The target was the bacterial protein annotated as dinitrogenase iron-molybdenum cofactor.

Target sequence: MKVAFAIEAGDGLNAQVCPNFGRAPRFLIVDSKDNSTEVLENKAAQEAHGAGTGAAAMISKHGVQAIVAGRFGPKAFDALSAAEIAMYEAPADQTVKTVLVQIQAGTLKKL

Starting binder sequence: SNFEELTAEEVRRMPPEERREIIRFLQRLVRRLRRGEGPTEEIAEILVRLLDGLSDEEIIPVLFN

Folding the sequences together gives this model.
């Protein structure tokens, strides 16, 4: 199972979740099959238009089942929904590690 | 053993056999958390603190299994 996180800064699971999905500089992909992480640079973040839909297309190509960010714009939401990718909203200033614990607790907001 | 009182630094310094015991303890805490058993906020705080003493490779299987 692959879960992606929109991240700002930090290393691996200590990276902080980015408030904006489409404008996040990077994504962290956590793969539970091989217990690995992968960092994906978000080339769409610098686009004047369509950052959210570009980011969603990128995430979809990586076989991700769920994505975590602070917020999702309406076009990103539509694109991720069409790809059947679950969306979770994380509170500000949370690390990936903390958010993963909250997912296990069932306390994270699922859209 | 009272793993709940350890710091991240103490966990980080543990030899492999003791780390396996802590990992098993953390896996039990995750199962309790998923079931909503016990004080969920306290369990989550203990998890976050002790996981800070583990590598990402060690943490991922704890949180997903």
């Amino acid at each position: 199972m692959k879960v992606a996180f929109a991240i700002e800064a930090g290393d691996g699971l200590n990276a902080q979740v980015c408030p904006n999905f489409g404008r996040a500089p990077r994504f962290l992909i956590v793969d539970s099959k091989d217990n690995s992480t992968e960092v994906l640079e978000n080339k769409a973040a610098q686009e004047a238009h369509g950052a959210g839909t570009g980011a969603a297309a990128m995430i979809s190509k990586h076989g991700v089942q769920a994505i975590v960010a602070g917020r999702f714009g309406p076009k990103a939401f539509d694109a991720l929904s069409a790809a059947e990718i679950a969306m979770y909203e994380a509170p500000a200033d949370q690390t990936v590690k903390t958010v993963l614990v909250q997912i296990q607790a069932g306390t994270l907001k699922k859209l | 053993s009272n793993f709940e009182e350890l710091t991240a630094e103490e966990v980080r310094r543990m030899p492999p056999e003791e780390r396996r015991e802590i990992i098993r303890f953390l896996q039990r805490l995750v199962r309790r958390l998923r079931r909503g058993e016990g004080p969920t906020e306290e369990i989550a705080e203990i998890l976050v603190r002790l996981l800070d003493g583990l590598s990402d490779e060690e943490i991922i299987p704890v949180l997903f299994n």

All structures and outcomes here came from computed predictions of the interface, not from measurements of binding.

## Design 1

R34L/V48W/I60Y/P61L changed three binder helices. Arg34 had hydrogen-bonded to target Gln104, Val48 had touched target Val101, Ile60 had rested on target Val30, Asn35 and Ser36, and Pro61 had met that same Asn35.

The predicted effect was strongly negative, and the starting binder remained the current lead. No reliable binding arrangement emerged. The bulky new rings may have crowded the interface, but no individual edit could be blamed.

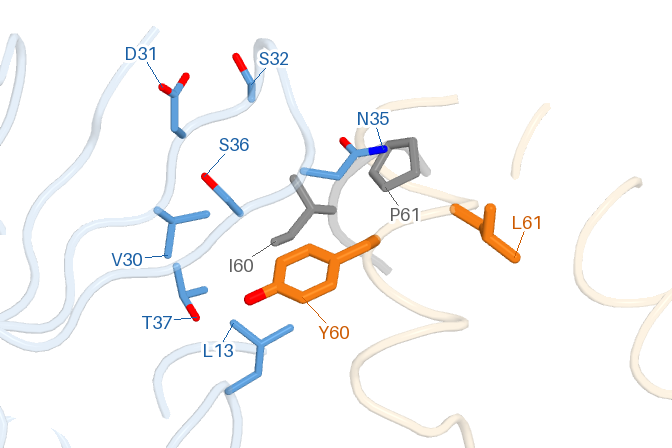
I60Y/P61L near target Val30, Asn35 and Ser36, with old side chains in gray, new ones in orange and target residues in blue. Only one of the repeated predictions is pictured each time, with dashes for its possible hydrogen bonds; only those that persist from model to model count as bonds in the text.

## Design 2

In V30R/A44L, the replaced residues were binder Val30, which lay against target Gln104, and Ala44, which grazed target Val101.

This pair had a strongly negative predicted effect. The binder could not be placed with confidence, perhaps because a long, charged arginine fitted poorly where a compact valine had been.

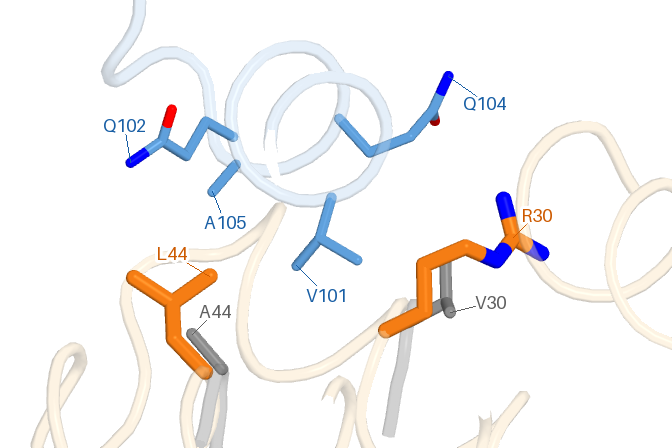
V30R/A44L near target Val101, Gln102, Gln104 and Ala105.

## Design 3

M14L/P15S altered a binder loop where neither original residue had lasting contact with the target.

The predicted effect was neutral, and the edits were not kept. The new residues also stayed clear of the target, which probably explained the indifference.

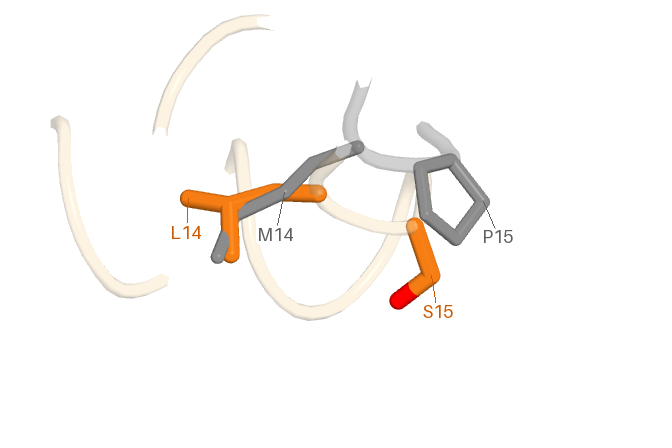
M14L/P15S, with no target residue close enough to be drawn.

## Design 4

V30I/E57Q/I60A/L63F mainly affected the binder's fourth helix. There, Glu57 had brushed target Asn35, Ile60 had covered target Val30, Asn35 and Ser36, and Leu63 had touched target Leu100 while its backbone hydrogen-bonded to target Gln104. Binder Val30 had also met Gln104.

Together they had a strongly negative predicted effect. Binder Ile30 kept its contact and Gln57 had no steady partner. Phe63 spread across target Leu100, Val101 and Gln104 but lost the backbone bond, while Ala60 only skimmed the target. Both losses were plausible causes.

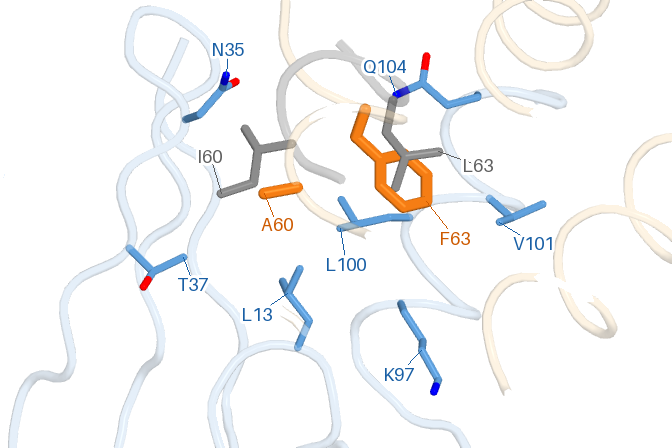
I60A/L63F near target Leu13, Asn35, Leu100, Val101 and Gln104.

## Design 5

Before L33V/R34L/D56Q/E57Y, binder Leu33 touched target Ala105 and Arg34 hydrogen-bonded to target Gln104. Binder Asp56 bonded to the backbone of target Leu13, and Glu57 lightly met target Asn35.

The effect was predicted to be strongly negative. Binder Val33 and Tyr57 made much the same contacts as their predecessors, but both hydrogen bonds disappeared. Leucine's side chain cannot form one, and glutamine may have been too long to replace aspartate.

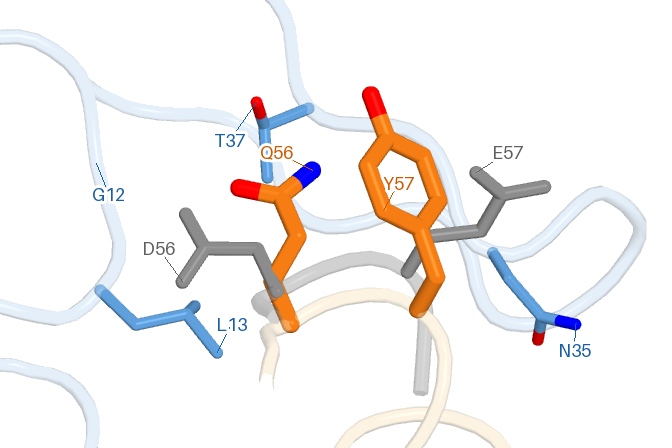
D56Q/E57Y near target Gly12, Leu13, Asn35 and Thr37.

## Design 6

V48T/I60G replaced binder Val48, which had rested on target Val101, and Ile60, which had lain over target Val30, Asn35 and Ser36.

A strongly negative effect was predicted. Binder Thr48 shifted to target Thr98, and Gly60 hardly reached the target. Both edits removed hydrophobic surface, and glycine may also have loosened the helix.

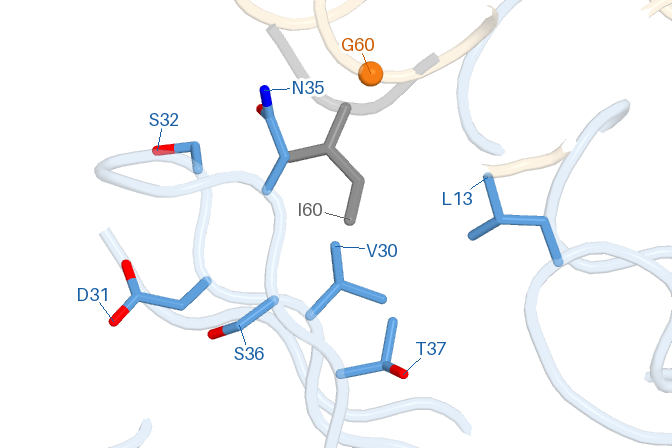
I60G near target Val30, Asn35 and Ser36.

## Design 7

E4A/P61V changed binder Glu4, a loop residue without steady target contact, and Pro61, which sat against target Asn35 from the fourth helix.

The predicted effect was positive, making this design the current lead. Binder Ala4 remained out of contact and Val61 still met target Asn35, while binder Phe64 traded target Val3 for Met1. The contacts offered no clear explanation. Valine may have steadied the helix by supplying the backbone NH that proline lacks, though neither edit was tested alone.

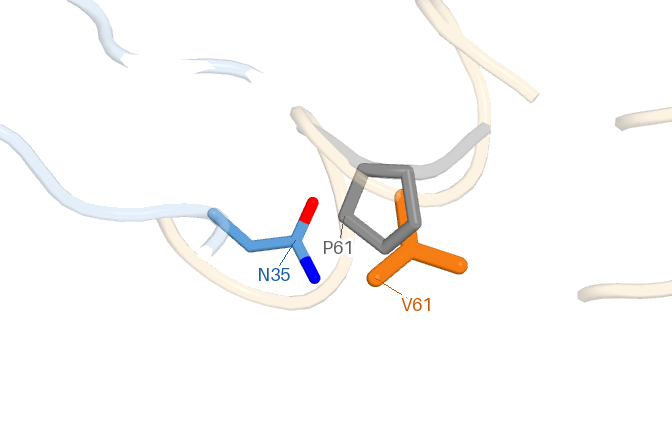
P61V beside target Asn35.

## Design 8

With V48I/E57Q, the affected residues were binder Val48, on target Val101, and Glu57, at the fringe of target Asn35.

The current lead stayed, as the predicted effect was neutral. Binder Ile48 kept the same partner and Gln57 settled against target Asn35. Isoleucine apparently preserved the branched, hydrophobic character of valine without adding anything useful.

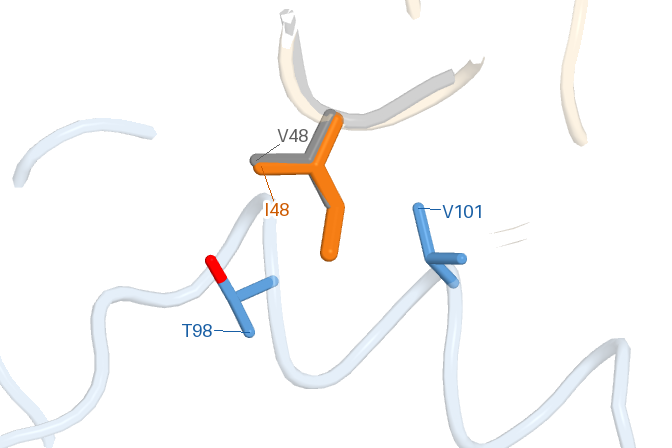
V48I near target Thr98 and Val101.

## Design 9

L47V/D56L replaced binder Leu47, which had touched target Val101, and Asp56, the hydrogen-bond partner of the target's Leu13 backbone.

Their predicted effect was strongly negative. Binder Val47 still reached target Val101, and Leu56 lay against target Leu13 and Thr37 without the bond. As in design 5, losing that polar anchor was a likely cost, though shortening residue 47 may have contributed.

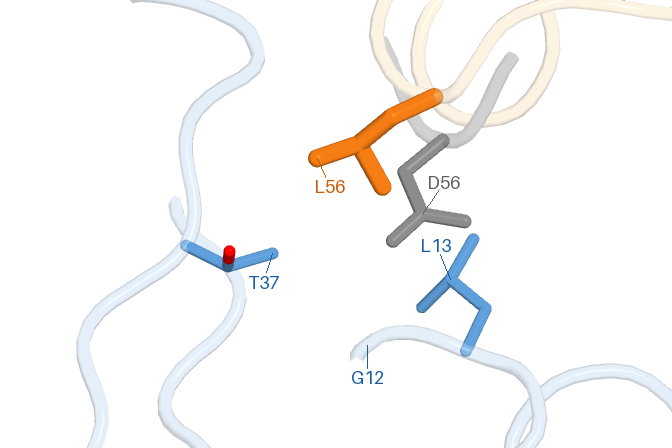
D56L near target Gly12, Leu13 and Thr37.

## Design 10

R13N/A44Q/L50G/F64Y included two binder residues with no regular target partner, Arg13 and Leu50. Ala44 had grazed target Val101, and Phe64 had contacted target Met1, Val30, Ser32 and Leu100.

The predicted effect was negative, and the edits were dropped. Binder Gln44 reached target Val101 and Ala105, but Tyr64 retained only target Ser32 and Leu100. Its hydroxyl may have suited this largely nonpolar patch poorly. Gly50, still out of contact, could also have weakened the binder's third helix.

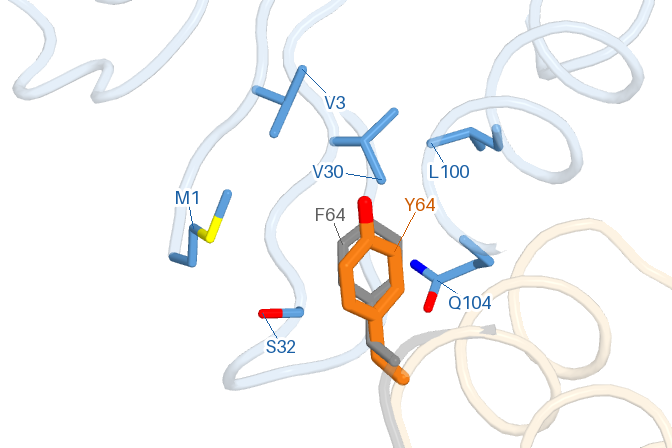
F64Y near target Met1, Val3, Val30, Ser32 and Leu100.

## Design 11

V30A/L33G/L51V/E57A shortened four binder side chains. Val30, Leu33 and Leu51 had touched target Gln104, Ala105 and Lys97 respectively, while Glu57 had brushed target Asn35.

Here the predicted effect was strongly negative. Binder Val51 and Ala57 kept their partners, but Ala30 moved to target Ala105, Gly33 lost contact, and Arg34 let go of target Gln104. The trimmed second helix probably no longer fitted the target closely.

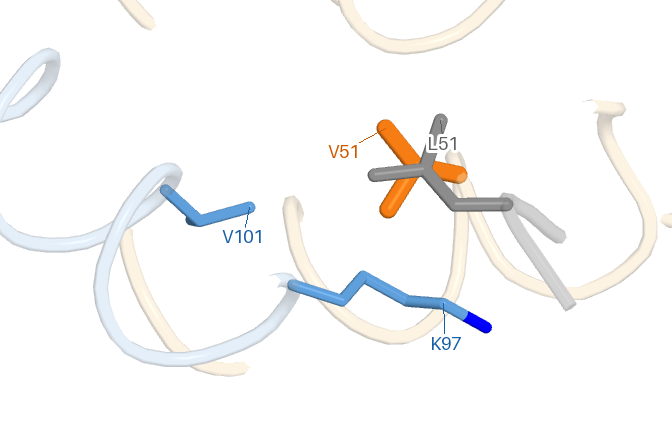
L51V near target Lys97 and Val101.

## Design 12

L33F/R34K changed neighbors on the binder's second helix, where Leu33 had met target Ala105 and Arg34 had hydrogen-bonded to target Gln104.

The predicted effect proved strongly negative. Both new residues kept those interactions, yet binder Leu63 lost its backbone bond to target Gln104. The larger phenylalanine may have nudged the binder out of position.

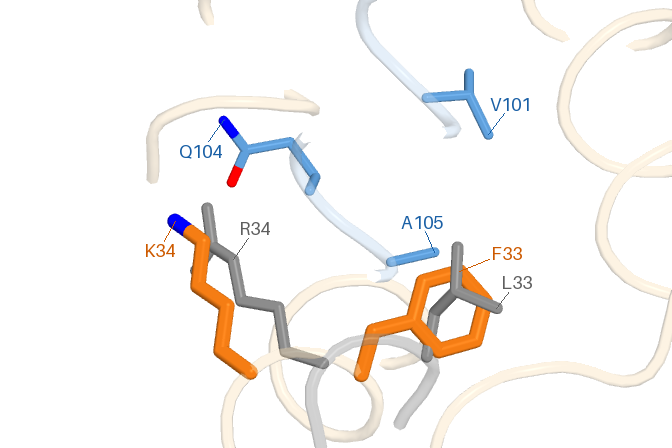
L33F/R34K near target Val101, Gln104 and Ala105.

## Design 13

I60S/V61L returned to binder Ile60, on target Val30, Asn35 and Ser36, and Val61, also on Asn35.

For this pair the predicted effect was strongly negative. Binder Ser60 held only target Asn35, which Leu61 scarcely reached. As with alanine and glycine, a small residue at position 60 probably left the surface underfilled.

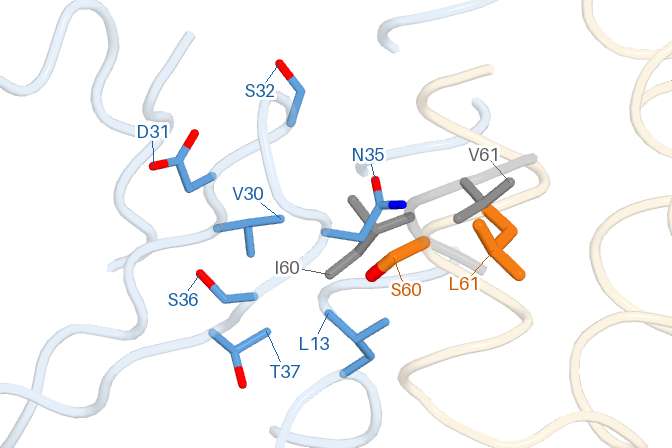
I60S/V61L near target Val30, Asn35 and Ser36.

## Design 14

R34K/A44M/L51Q/L63M changed binder residues facing one target helix. Arg34 had hydrogen-bonded to its Gln104, Ala44 had grazed its Val101, and Leu51 had touched its Lys97. Binder Leu63 had lain on target Leu100 and Gln104, with a backbone bond to the latter.

The combination had a positive predicted effect and became the current lead. Binder Met44 stretched across target Val101, Gln102 and Ala105, and Gln51 added a hydrogen bond to the target's Lys97 backbone. Binder Met63 gained target Val101 while keeping the backbone bond, and Lys34 touched target Gln104 without bonding. The flexible methionines and the new polar link plausibly helped, but their contributions were not separated.

Lysine at position 34 had also appeared in design 12, which made Phe33 the likelier problem there.

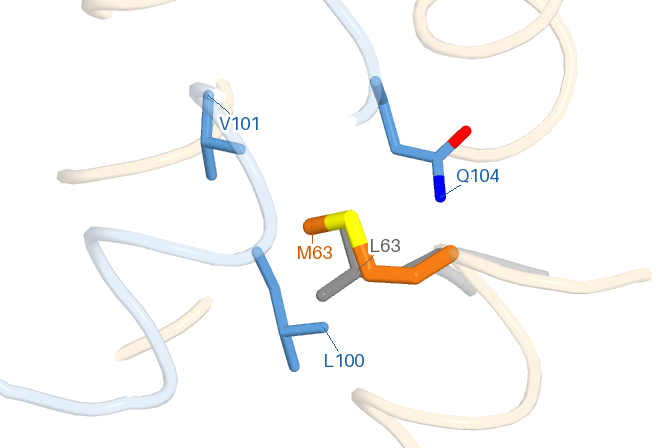
L63M near target Leu100, Val101 and Gln104.

## Design 15

I60Q/V61N/M63W/N65T reworked the binder's C-terminal end. Ile60 had covered target Val30, Asn35 and Ser36, Val61 had touched Asn35, and Asn65 had hydrogen-bonded to it. Binder Met63 had spanned target Leu100, Val101 and Gln104.

The prediction was for a strongly negative effect. No dependable complex was modelled. Polar replacements for hydrophobic residues, together with a bulky tryptophan, may have disrupted the fit.

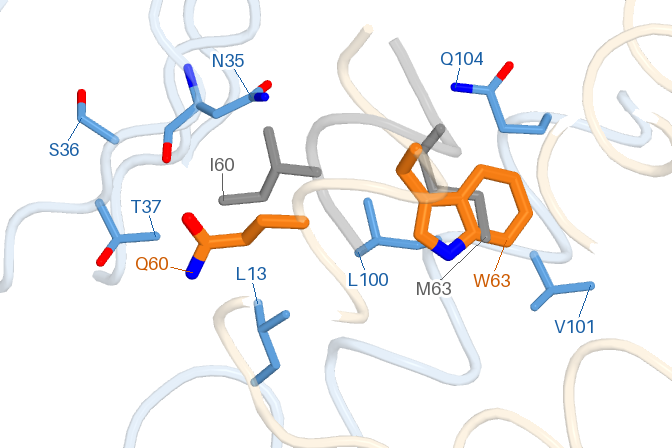
I60Q/M63W near target Asn35, Ser36, Leu100, Val101 and Gln104.

## Design 16

M44L/V61L put leucine in place of binder Met44, which had spanned target Val101, Gln102 and Ala105, and Val61, which had met target Asn35.

The predicted effect was negative, so the current lead stood. Binder Leu44 only skimmed target Val101 and Ala105, suggesting that methionine's reach mattered. Binder Leu61 still touched target Asn35, but binder Asn65 lost its bond to that residue, another possible cost.

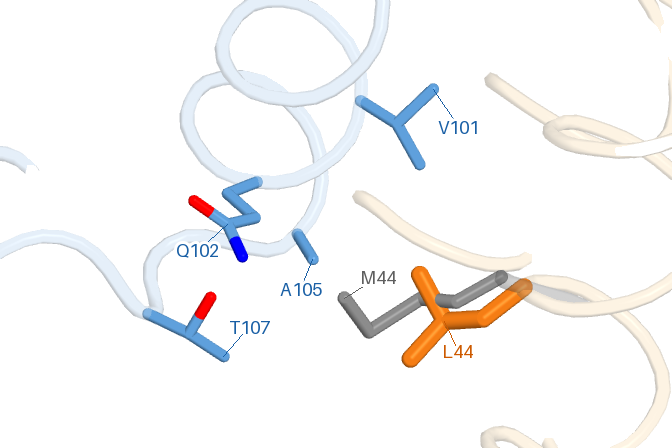
M44L near target Val101, Gln102 and Ala105.

## Design 17

Before L33Y/L47F/Q51E/D52E, binder Leu33 and Leu47 touched target Ala105 and Val101 respectively. Binder Gln51 bonded to the backbone of target Lys97, and Asp52 formed a salt bridge with its side chain.

These edits had a strongly negative predicted effect. Each new residue kept its partner, and the salt bridge survived, but binder Glu51 lost the hydrogen bond. Binder Met44 and Val48 also lost contacts, possibly because the aromatic rings held the third helix away from the target.

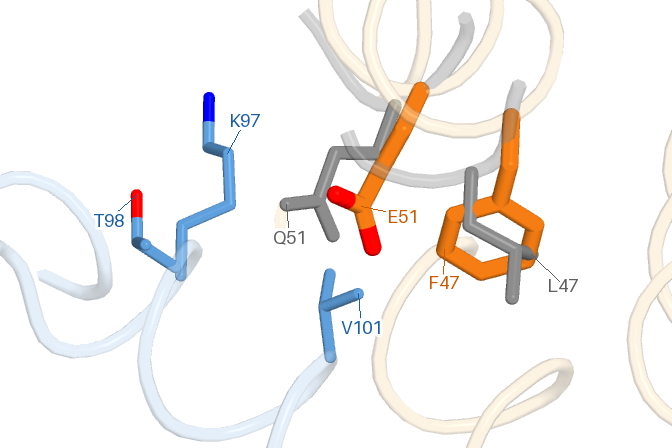
L47F/Q51E near target Lys97, Thr98 and Val101.

## Design 18

Q51D/F64M replaced binder Gln51, bonded to the target's Lys97 backbone, and Phe64, which had rested on target Val3, Ser32 and Leu100.

A negative effect was predicted, and neither edit was kept. Binder Asp51 made only glancing contact, while Met64 met target Val30 and Ser32 but missed Val3 and Leu100. Aspartate, like glutamate, lacks glutamine's hydrogen-bond donor, and methionine probably filled the ring's space less well.

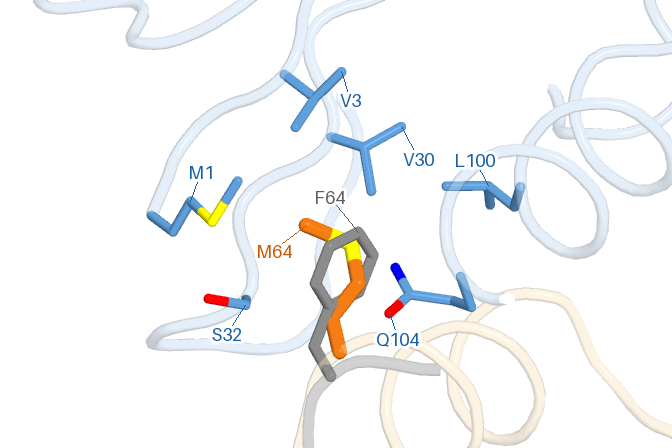
F64M near target Val3, Val30, Ser32 and Leu100.

## The best design and what the predictions favored

Design 14 was the best overall. It carried E4A/R34K/A44M/L51Q/P61V/L63M, with a confidently modelled interface and a strongly positive predicted effect relative to the start.

Final binder sequence: SNFAELTAEEVRRMPPEERREIIRFLQRLVRRLKRGEGPTEEIMEILVRLQDGLSDEEIIVVMFN

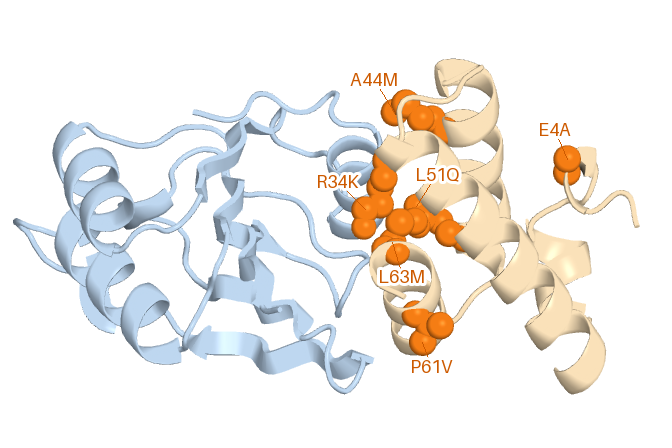
The whole final complex, with the target in pale blue, the binder in pale orange and side chains that differ from the start as orange spheres.

Because edits always came in groups, preferences at individual positions were inferences. Along the target helix from Lys97 to Ala105, the predictions favored nonaromatic, hydrophobic binder residues: Val30, Leu33, Leu47, valine or isoleucine at 48, and long, flexible methionines at 44 and 63. Against the neighboring target strands, they favored binder Ile60 and Phe64, with valine at 61.

The favored polar links ran from binder Asp56 to the target's Leu13 backbone, from binder Gln51 and Asp52 to target Lys97, from the binder's backbone at 63 to target Gln104, and from binder Asn65 to target Asn35. The hydrogen bond from binder position 34 appeared dispensable.

The predictions argued against binder designs with small or polar residues at 60, replacements for Asp56 or Phe64, acidic residues at 51, or aromatic rings at 33, 47, 48, 60 or 63.